The target is a tyrosine-type recombinase/integrase, or possibly one domain of it.

Target sequence: MTPFTPEQAQVIRSLLTTEKKIRDLALFNVGIDTMLRASDLLTLTMTDVTDHNGDVVNEINIRQKKTNKGHLVALSPETRDSLANWILHSGKNSDDYLWTSIGNRKTRPHLTREQYANLVKQWAYLARLDPKRHSTHSMRRTKSAVIYDKTQNLAACQQLLGHKSIGSTALYLGVDQRKALDLAKRIKI

Starting nanobody, numbered sequentially along the chain: QVQLVESGGGLVQPGGSLRLSCAASGFTINTKVMGWFRQDPGKEREFVAALAKGSDDAAYADSVKGRFTISRDNAKNTLYLQMNNPKPEDTAVYYCARADSYLGAKEAEEYDYWGQGTQVTVSS

Predicted structure:
Amino acid sequence: MTPFTPEQAQVIRSLLTTEKKIRDLALFNVGIDTMLRASDLLTLTMTDVTDHNGDVVNEINIRQKKTNKGHLVALSPETRDSLANWILHSGKNSDDYLWTSIGNRKTRPHLTREQYANLVKQWAYLARLDPKRHSTHSMRRTKSAVIYDKTQNLAACQQLLGHKSIGSTALYLGVDQRKALDLAKRIKI
Amino acid sequence: QVQLVESGGGLVQPGGSLRLSCAASGFTINTKVMGWFRQDPGKEREFVAALAKGSDDAAYADSVKGRFTISRDNAKNTLYLQMNNPKPEDTAVYYCARADSYLGAKEAEEYDYWGQGTQVTVSS
């Protein structure tokens, strides 16, 4: 599945803003910034994203569903603003799931993986991309691929993605022996 | 000392307009969640609108959406409620309120400071 480019992500944000899709904009921004797996993203609660003063946090400390490992992820100021707007608009309380269906039920289950995947396809379609080439995997890869491309720091990407093994991160980002050899050829002593 | 002082209430005709003001002192209005609530005698305070910290993001009760607008002027440290096309059911005492938290921003119990209120009467 193809990640979004930074330009494509900004187009999606602009379209979601224009259409007043408050929940979707916040979900998109948090998904991009945190690079969380769908299982961890969709089960976030209000207590995960707010501090003792009720402010939106700049870092989320979660326990990953797949690995049962503590994991710290960051939120940009723009993501925090969109999240605050969603919290305000939705009227959610501390015990609520963050991502629920748009509606008037007081307590609702969180969005399913399928609902989230369908949203990603809708966002791709809205931005005039091929929906079939994009999935929830595209959301995780968008920021991590750019961080790797700019820094070449596989260990940092491992931490941000919450991988137990550096080999898993290498596969995820498409790092292979050929790329390593190409780099060695370019670097002269 | 935190203070909130509402003004601008009064009599208005249906379909007209009225602008409520809430002068804040003892804190910077832009740093808090600010809200408007209203109350009929013998009833609980009802959520009208809330305004985010540091932005123009706002939430409205369904009954006032599209008719009322919450805003602030940071230079005057003042919160506003623009009431367009008021209806007789909008008749109430209107209260300005402050909260620290976005959580439960539609619930009166989450607001820690309140003004004295200003009466709005929409004639029939």

All structures and binding outcomes here come from prediction, not measurement.

Round 1 makes two swaps in the binder's CDR3, Asp100Tyr and Tyr102Ile. Predicted binding verdict: worsened. Asp100 only grazes the target's Asn53 and Asp55, while Tyr102 rests on the helix bearing its Ala84, Ile87 and Leu88. The variant cannot be placed reliably, so neither swap can be singled out, and the starting design remains the running best.

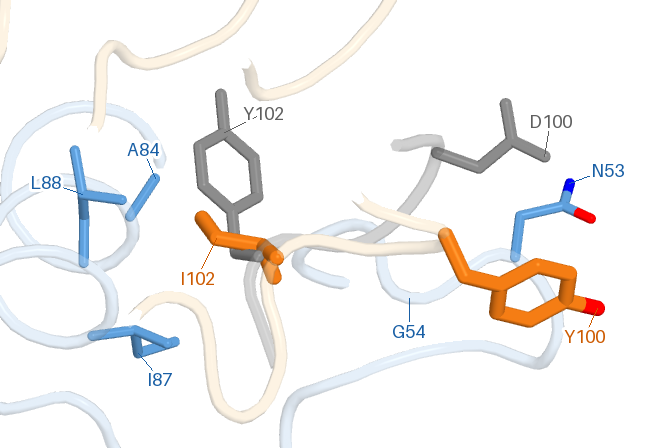
Tyr102Ile and Asp100Tyr near target Asn53, Gly54, Ala84, Ile87 and Leu88, with old side chains gray, new ones orange and target residues blue. Each close-up shows one of several predicted models, with close polar atoms joined by dashes; the text counts only contacts that most of the models share.

When round 2's Asp57Asn and Ala59Lys are modeled in CDR2, the complex is destabilized. Binder Asp57 lies against target Asn85, and Ala59 against target Leu88. The new binding mode is uncertain, but a long, charged lysine may be a poor substitute for a methyl group beside a leucine. Both swaps are dropped.

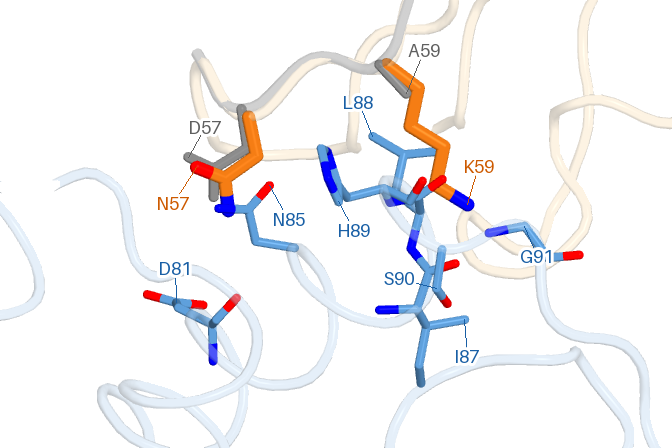
Asp57Asn and Ala59Lys, overlaid on the earlier pose, near target Asn85 and Leu88.

Round 3 pairs Val33Ile in CDR1 with Ala108Pro in CDR3, which on this prediction would make binding stronger. Binder residue 33 skims target Leu88 both before and after, and residue 108 has no lasting contact. Elsewhere, binder Leu103 picks up target Gly54 while Tyr102 leaves target Ile87. The loop may settle differently, though the cause is unclear. The pair becomes part of the running best.

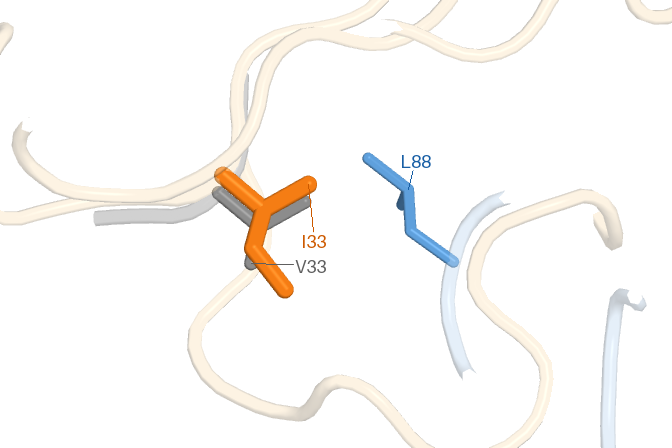
Val33Ile beside target Leu88.

Round 4 tries Asp57Tyr in CDR2 and Glu107Gln in CDR3. The computed verdict on binding: improved. Binder Tyr57 keeps the contact with target Asn85 and also reaches Asp81, a helical turn away. A broad, neutral ring plausibly suits that acidic neighbor better than another carboxylate does. Residue 107 makes no steady contact in either form, but its share of the gain cannot be separated. Both carry forward.

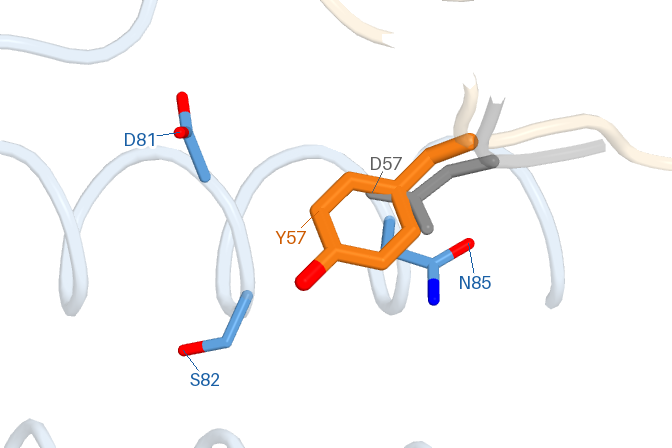
Asp57Tyr with target Asp81, Ser82 and Asn85.

With Asp100Leu modeled alone in round 5, the complex is essentially unaffected. The binder's aspartate brushes target Asn53 and Asp55, and the leucine only Asn53. Binder Tyr57 trades target Asp81 for Ile22, Leu88 and a hydrogen bond to His89, while Tyr102 loses a backbone hydrogen bond that the running best makes to target Gly54. These changes may cancel out, and Asp100 stays.

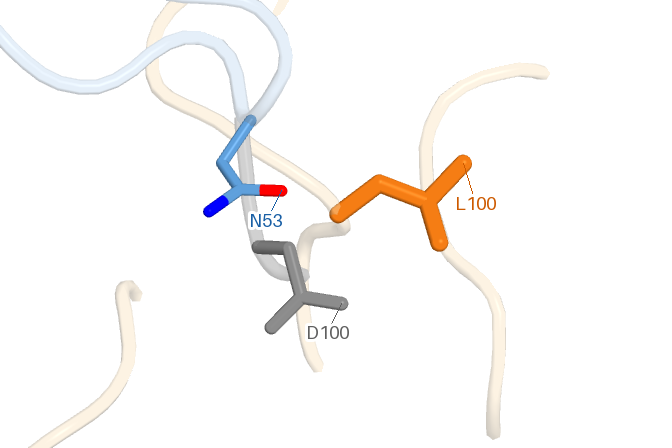
Asp100Leu beside target Asn53.

Round 6 combines Ala59Phe with Leu103Glu, which would make predicted binding much weaker. In the running best, Ala59 meets target Leu88, and Leu103 lies against target Met46, Asn93 and Ser94. No dependable pose emerges for the variant. The phenyl ring may crowd the leucine, or the glutamate may be costly to bury beside methionine. Neither is kept.

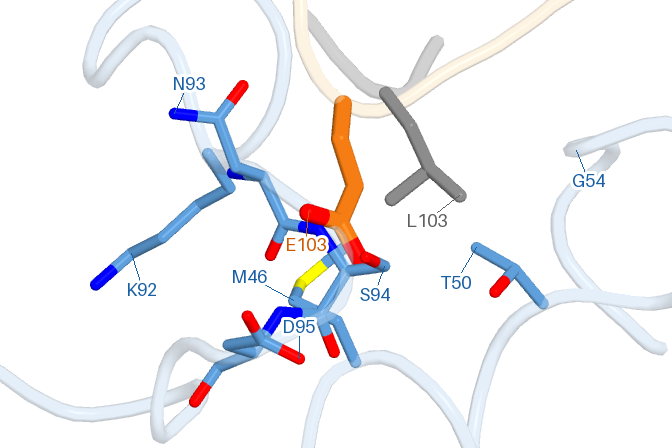
Leu103Glu, overlaid on the earlier pose, near target Met46, Asn93 and Ser94.

Round 7 changes CDR2 with Ala52Phe and Lys53Asn. Predicted binding verdict: sharply worsened. Binder Lys53 forms a salt bridge with target Asp55, which neutral asparagine cannot reproduce, and Ala52 sits at the edge of target Leu88, where a ring may not fit. Either explanation is tentative because the variant's placement is unresolved. The running best stands.

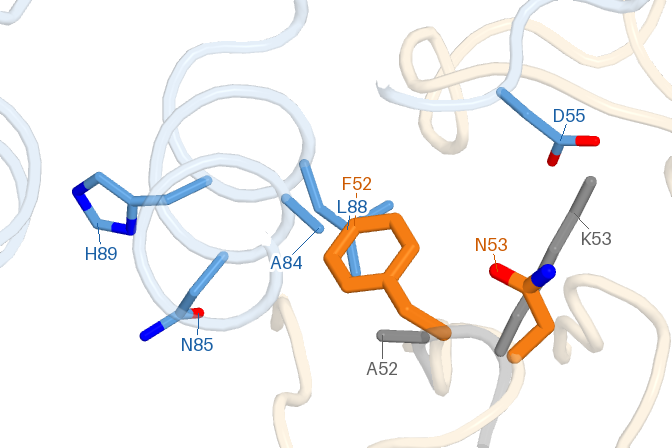
Lys53Asn and Ala52Phe, overlaid on the earlier pose, near target Asp55 and Leu88.

When Tyr57His and Tyr102His are modeled in round 8, the complex is destabilized. Binder His57 retains both target partners and adds a hydrogen bond to Asp81. His102 keeps target Ala84 and Leu88 and adds Ile87, but loses the backbone bond to Gly54, whose backbone now bonds to binder Ser101. Binder Ala50 also parts from target Leu88. The smaller, more polar rings may cover the helix less well, and both tyrosines stay.

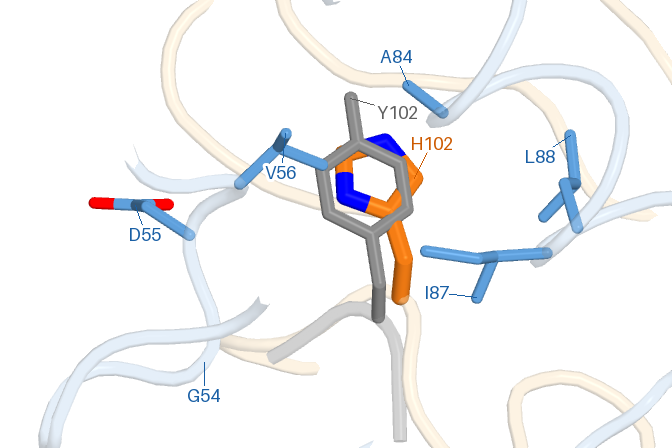
Tyr102His with target Gly54, Ala84, Ile87 and Leu88.

Round 9's single swap, Glu110Lys in CDR3, would on this prediction make binding stronger. Neither side chain holds a contact with the target, so direct interactions do not explain the result. The charge reversal might act through longer-range electrostatics or the loop's conformation. Lys110 joins the running best.

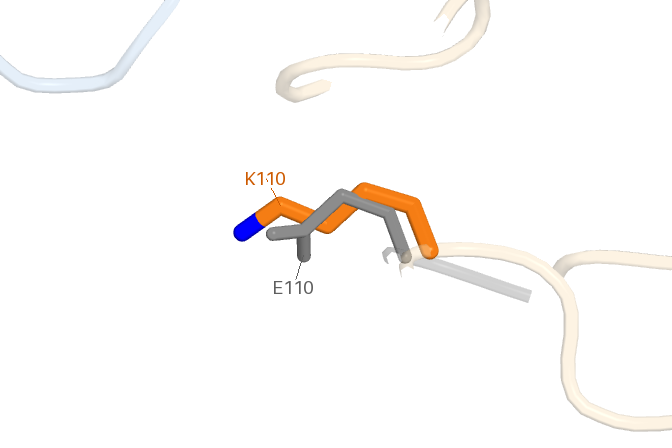
Glu110Lys, with no target residue close enough to draw.

Round 10 brings Ser55Thr in CDR2 and Pro108Ala, which restores the original alanine. Modeled binding verdict: improved. Binder Ser55 has no regular partner, whereas threonine, with its extra methyl group, rests against target Asp81. Residue 108 still has no stable contact. The added packing is a plausible cause, although the swaps are not tested apart. Both are retained.

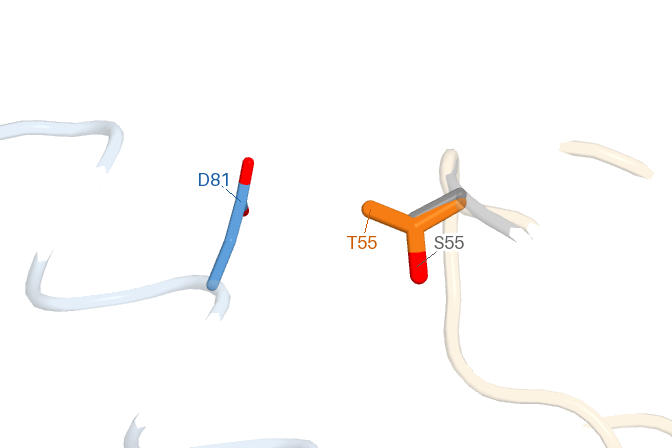
Ser55Thr beside target Asp81.

When round 11's Ser101Ala and Tyr102Ile are modeled, the complex is strongly destabilized. Binder residue 101 goes from grazing target Asn53 and Gly54 to sitting against Gly54. Ile102 keeps the tyrosine's contacts and adds target Ile87, and binder Leu103 gains a backbone bond to target Gly54. These contacts do not account for the decline, though losing the aromatic ring or the serine hydroxyl could matter. The pair is discarded.

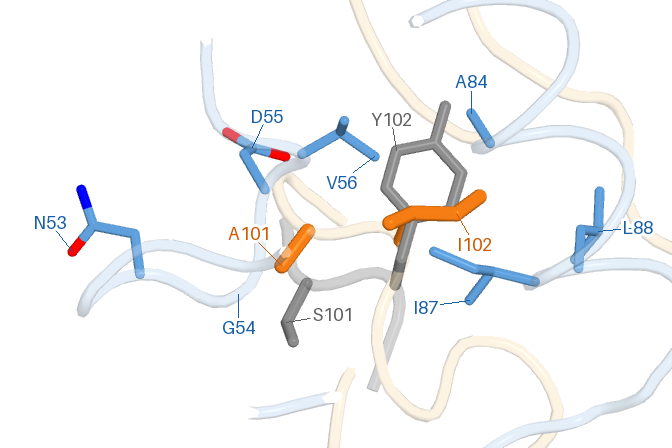
Tyr102Ile and Ser101Ala with target Asn53, Gly54, Ala84, Ile87 and Leu88.

In round 12, Leu51Asp in CDR2 and Lys106Gln in CDR3 would make computed binding far weaker. Binder residue 51 stays marginal to target Leu88. Gln106 preserves the lysine's contact with target Gly91 and its hydrogen bond to the His89 backbone, adding another to the Leu88 backbone. Meanwhile, binder Tyr102 slips from target Leu88 to Ile87, and Ser101 settles against target Gly54. Lysine's charge may suit the carbonyls at the helix end, or aspartate may disturb CDR2's own packing. Neither swap survives.

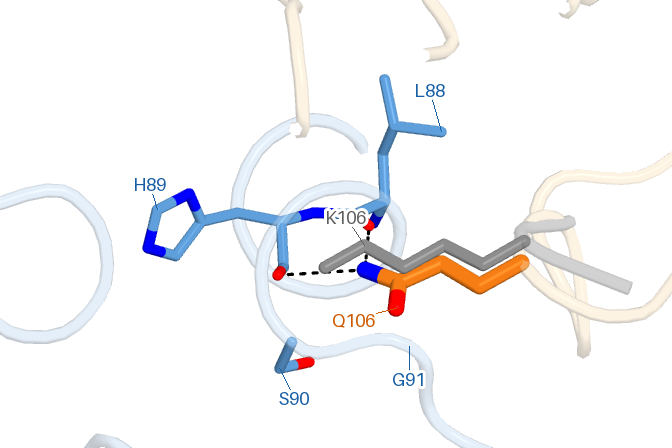
Lys106Gln with target Leu88, His89, Ser90 and Gly91.

Round 13 tests Tyr102Phe with Gln107Thr. Predicted binding verdict: greatly worsened. Binder Phe102 touches target Ala84 and Ile87 but gives up Leu88 and the backbone bond to Gly54, and Leu103 loses that glycine too. Thr107 lacks the glutamine's faint contact with target Asn93. Removing the hydroxyl may reseat the ring, or the branched threonine may reshape the loop. The running best is unchanged.

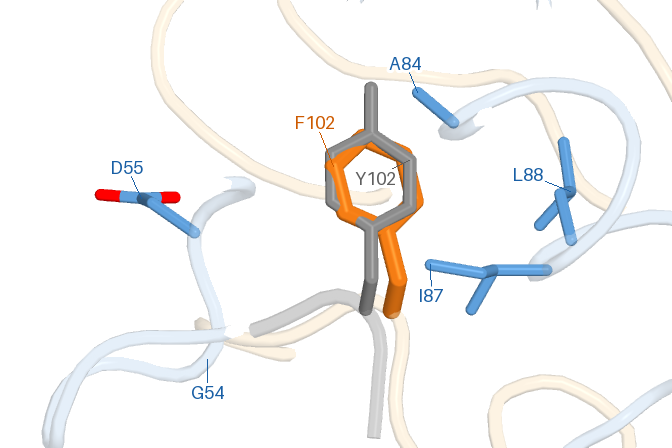
Tyr102Phe with target Gly54, Ala84, Ile87 and Leu88.

With Leu103Gly and Gly104Glu modeled in round 14, the complex is heavily destabilized. Binder Leu103 nestles against target Met46, Gly54 and Asn93, whereas glycine only skims Met46, Gly54 and Lys92. Glu104 keeps the backbone bond to target Lys92 but replaces the hydrogen bond to Asn93 with simple packing. The likely costs are an emptied hydrophobic site and a loop position that favors glycine's flexibility. Both are set aside.

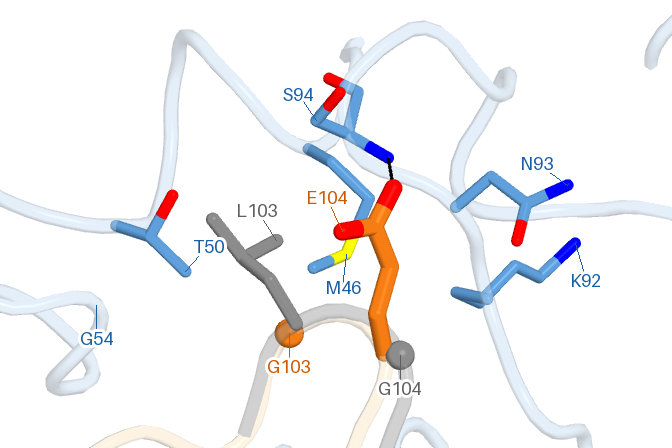
Leu103Gly and Gly104Glu with target Met46, Gly54, Lys92 and Asn93.

Round 15 makes one swap, Leu103Tyr, and on this prediction binding would be much weaker. The binder's new ring still meets target Met46, but exchanges Gly54 and Asn93 for Ser94, while neighboring Tyr102 picks up target Ile87. Here the loss belongs to position 103 alone. Together with the glutamate and glycine variants, it suggests a site shaped for a medium-sized aliphatic side chain. Leu103 stays.

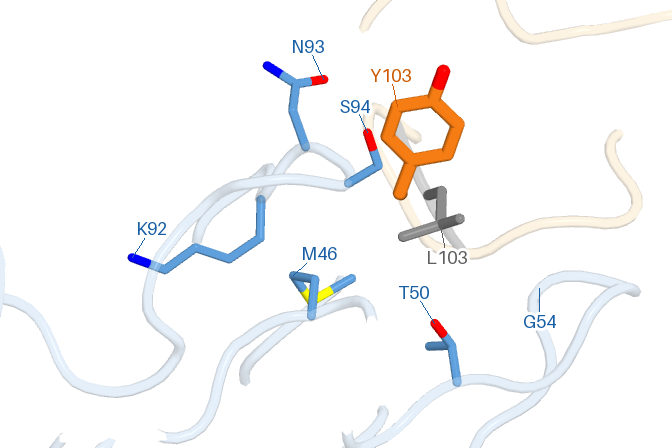
Leu103Tyr with target Met46, Gly54, Asn93 and Ser94.

The best design overall comes from round 10 and carries Val33Ile, Ser55Thr, Asp57Tyr, Glu107Gln and Glu110Lys. It is predicted to bind far better than the start, with a confidently modeled interface.

Final sequence: QVQLVESGGGLVQPGGSLRLSCAASGFTINTKIMGWFRQDPGKEREFVAALAKGTDYAAYADSVKGRFTISRDNAKNTLYLQMNNPKPEDTAVYYCARADSYLGAKQAEKYDYWGQGTQVTVSS

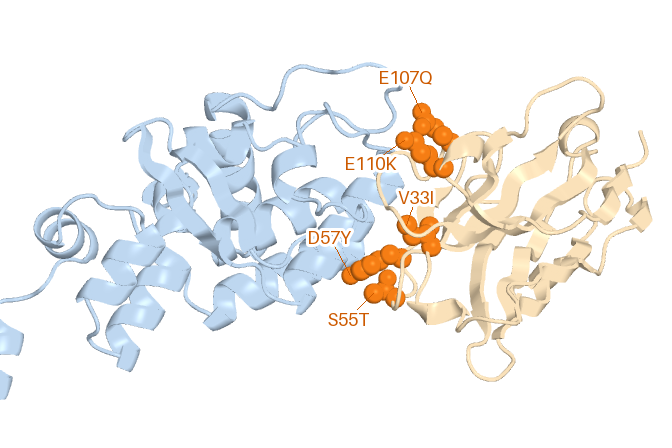
The whole final complex, with the target pale blue, the binder pale orange and side chains that differ from the start as orange spheres.

The predictions favor a binder that covers the target's helix from Asp81 to His89 and grips the loops beside it. In CDR2, that means small alanines at 50 and 59 against target Leu88, a positive Lys53 for target Asp55, and neutral Thr55 and Tyr57 over target Asp81, with the tyrosine also covering Asn85. In CDR3, they favor Tyr102 on target Ala84 and Leu88, aliphatic Leu103 against target Met46, and Lys106 at the helix end. The backbones of binder Tyr102 and Gly104 supply hydrogen bonds to the target's Gly54, Lys92 and Asn93. Away from the contacts, lysine is preferred to glutamate at binder position 110.

The clearest thing to avoid is tyrosine at binder position 103. Bulk at 52 or 59, charge at 51, 59, 103 or 104, and replacing Lys53, Tyr102 or Lys106 also fare poorly in the models, though only in paired swaps. Extra contacts are not enough on their own: added hydrogen bonds and packing on target Ile87 repeatedly appear in designs predicted to bind more weakly.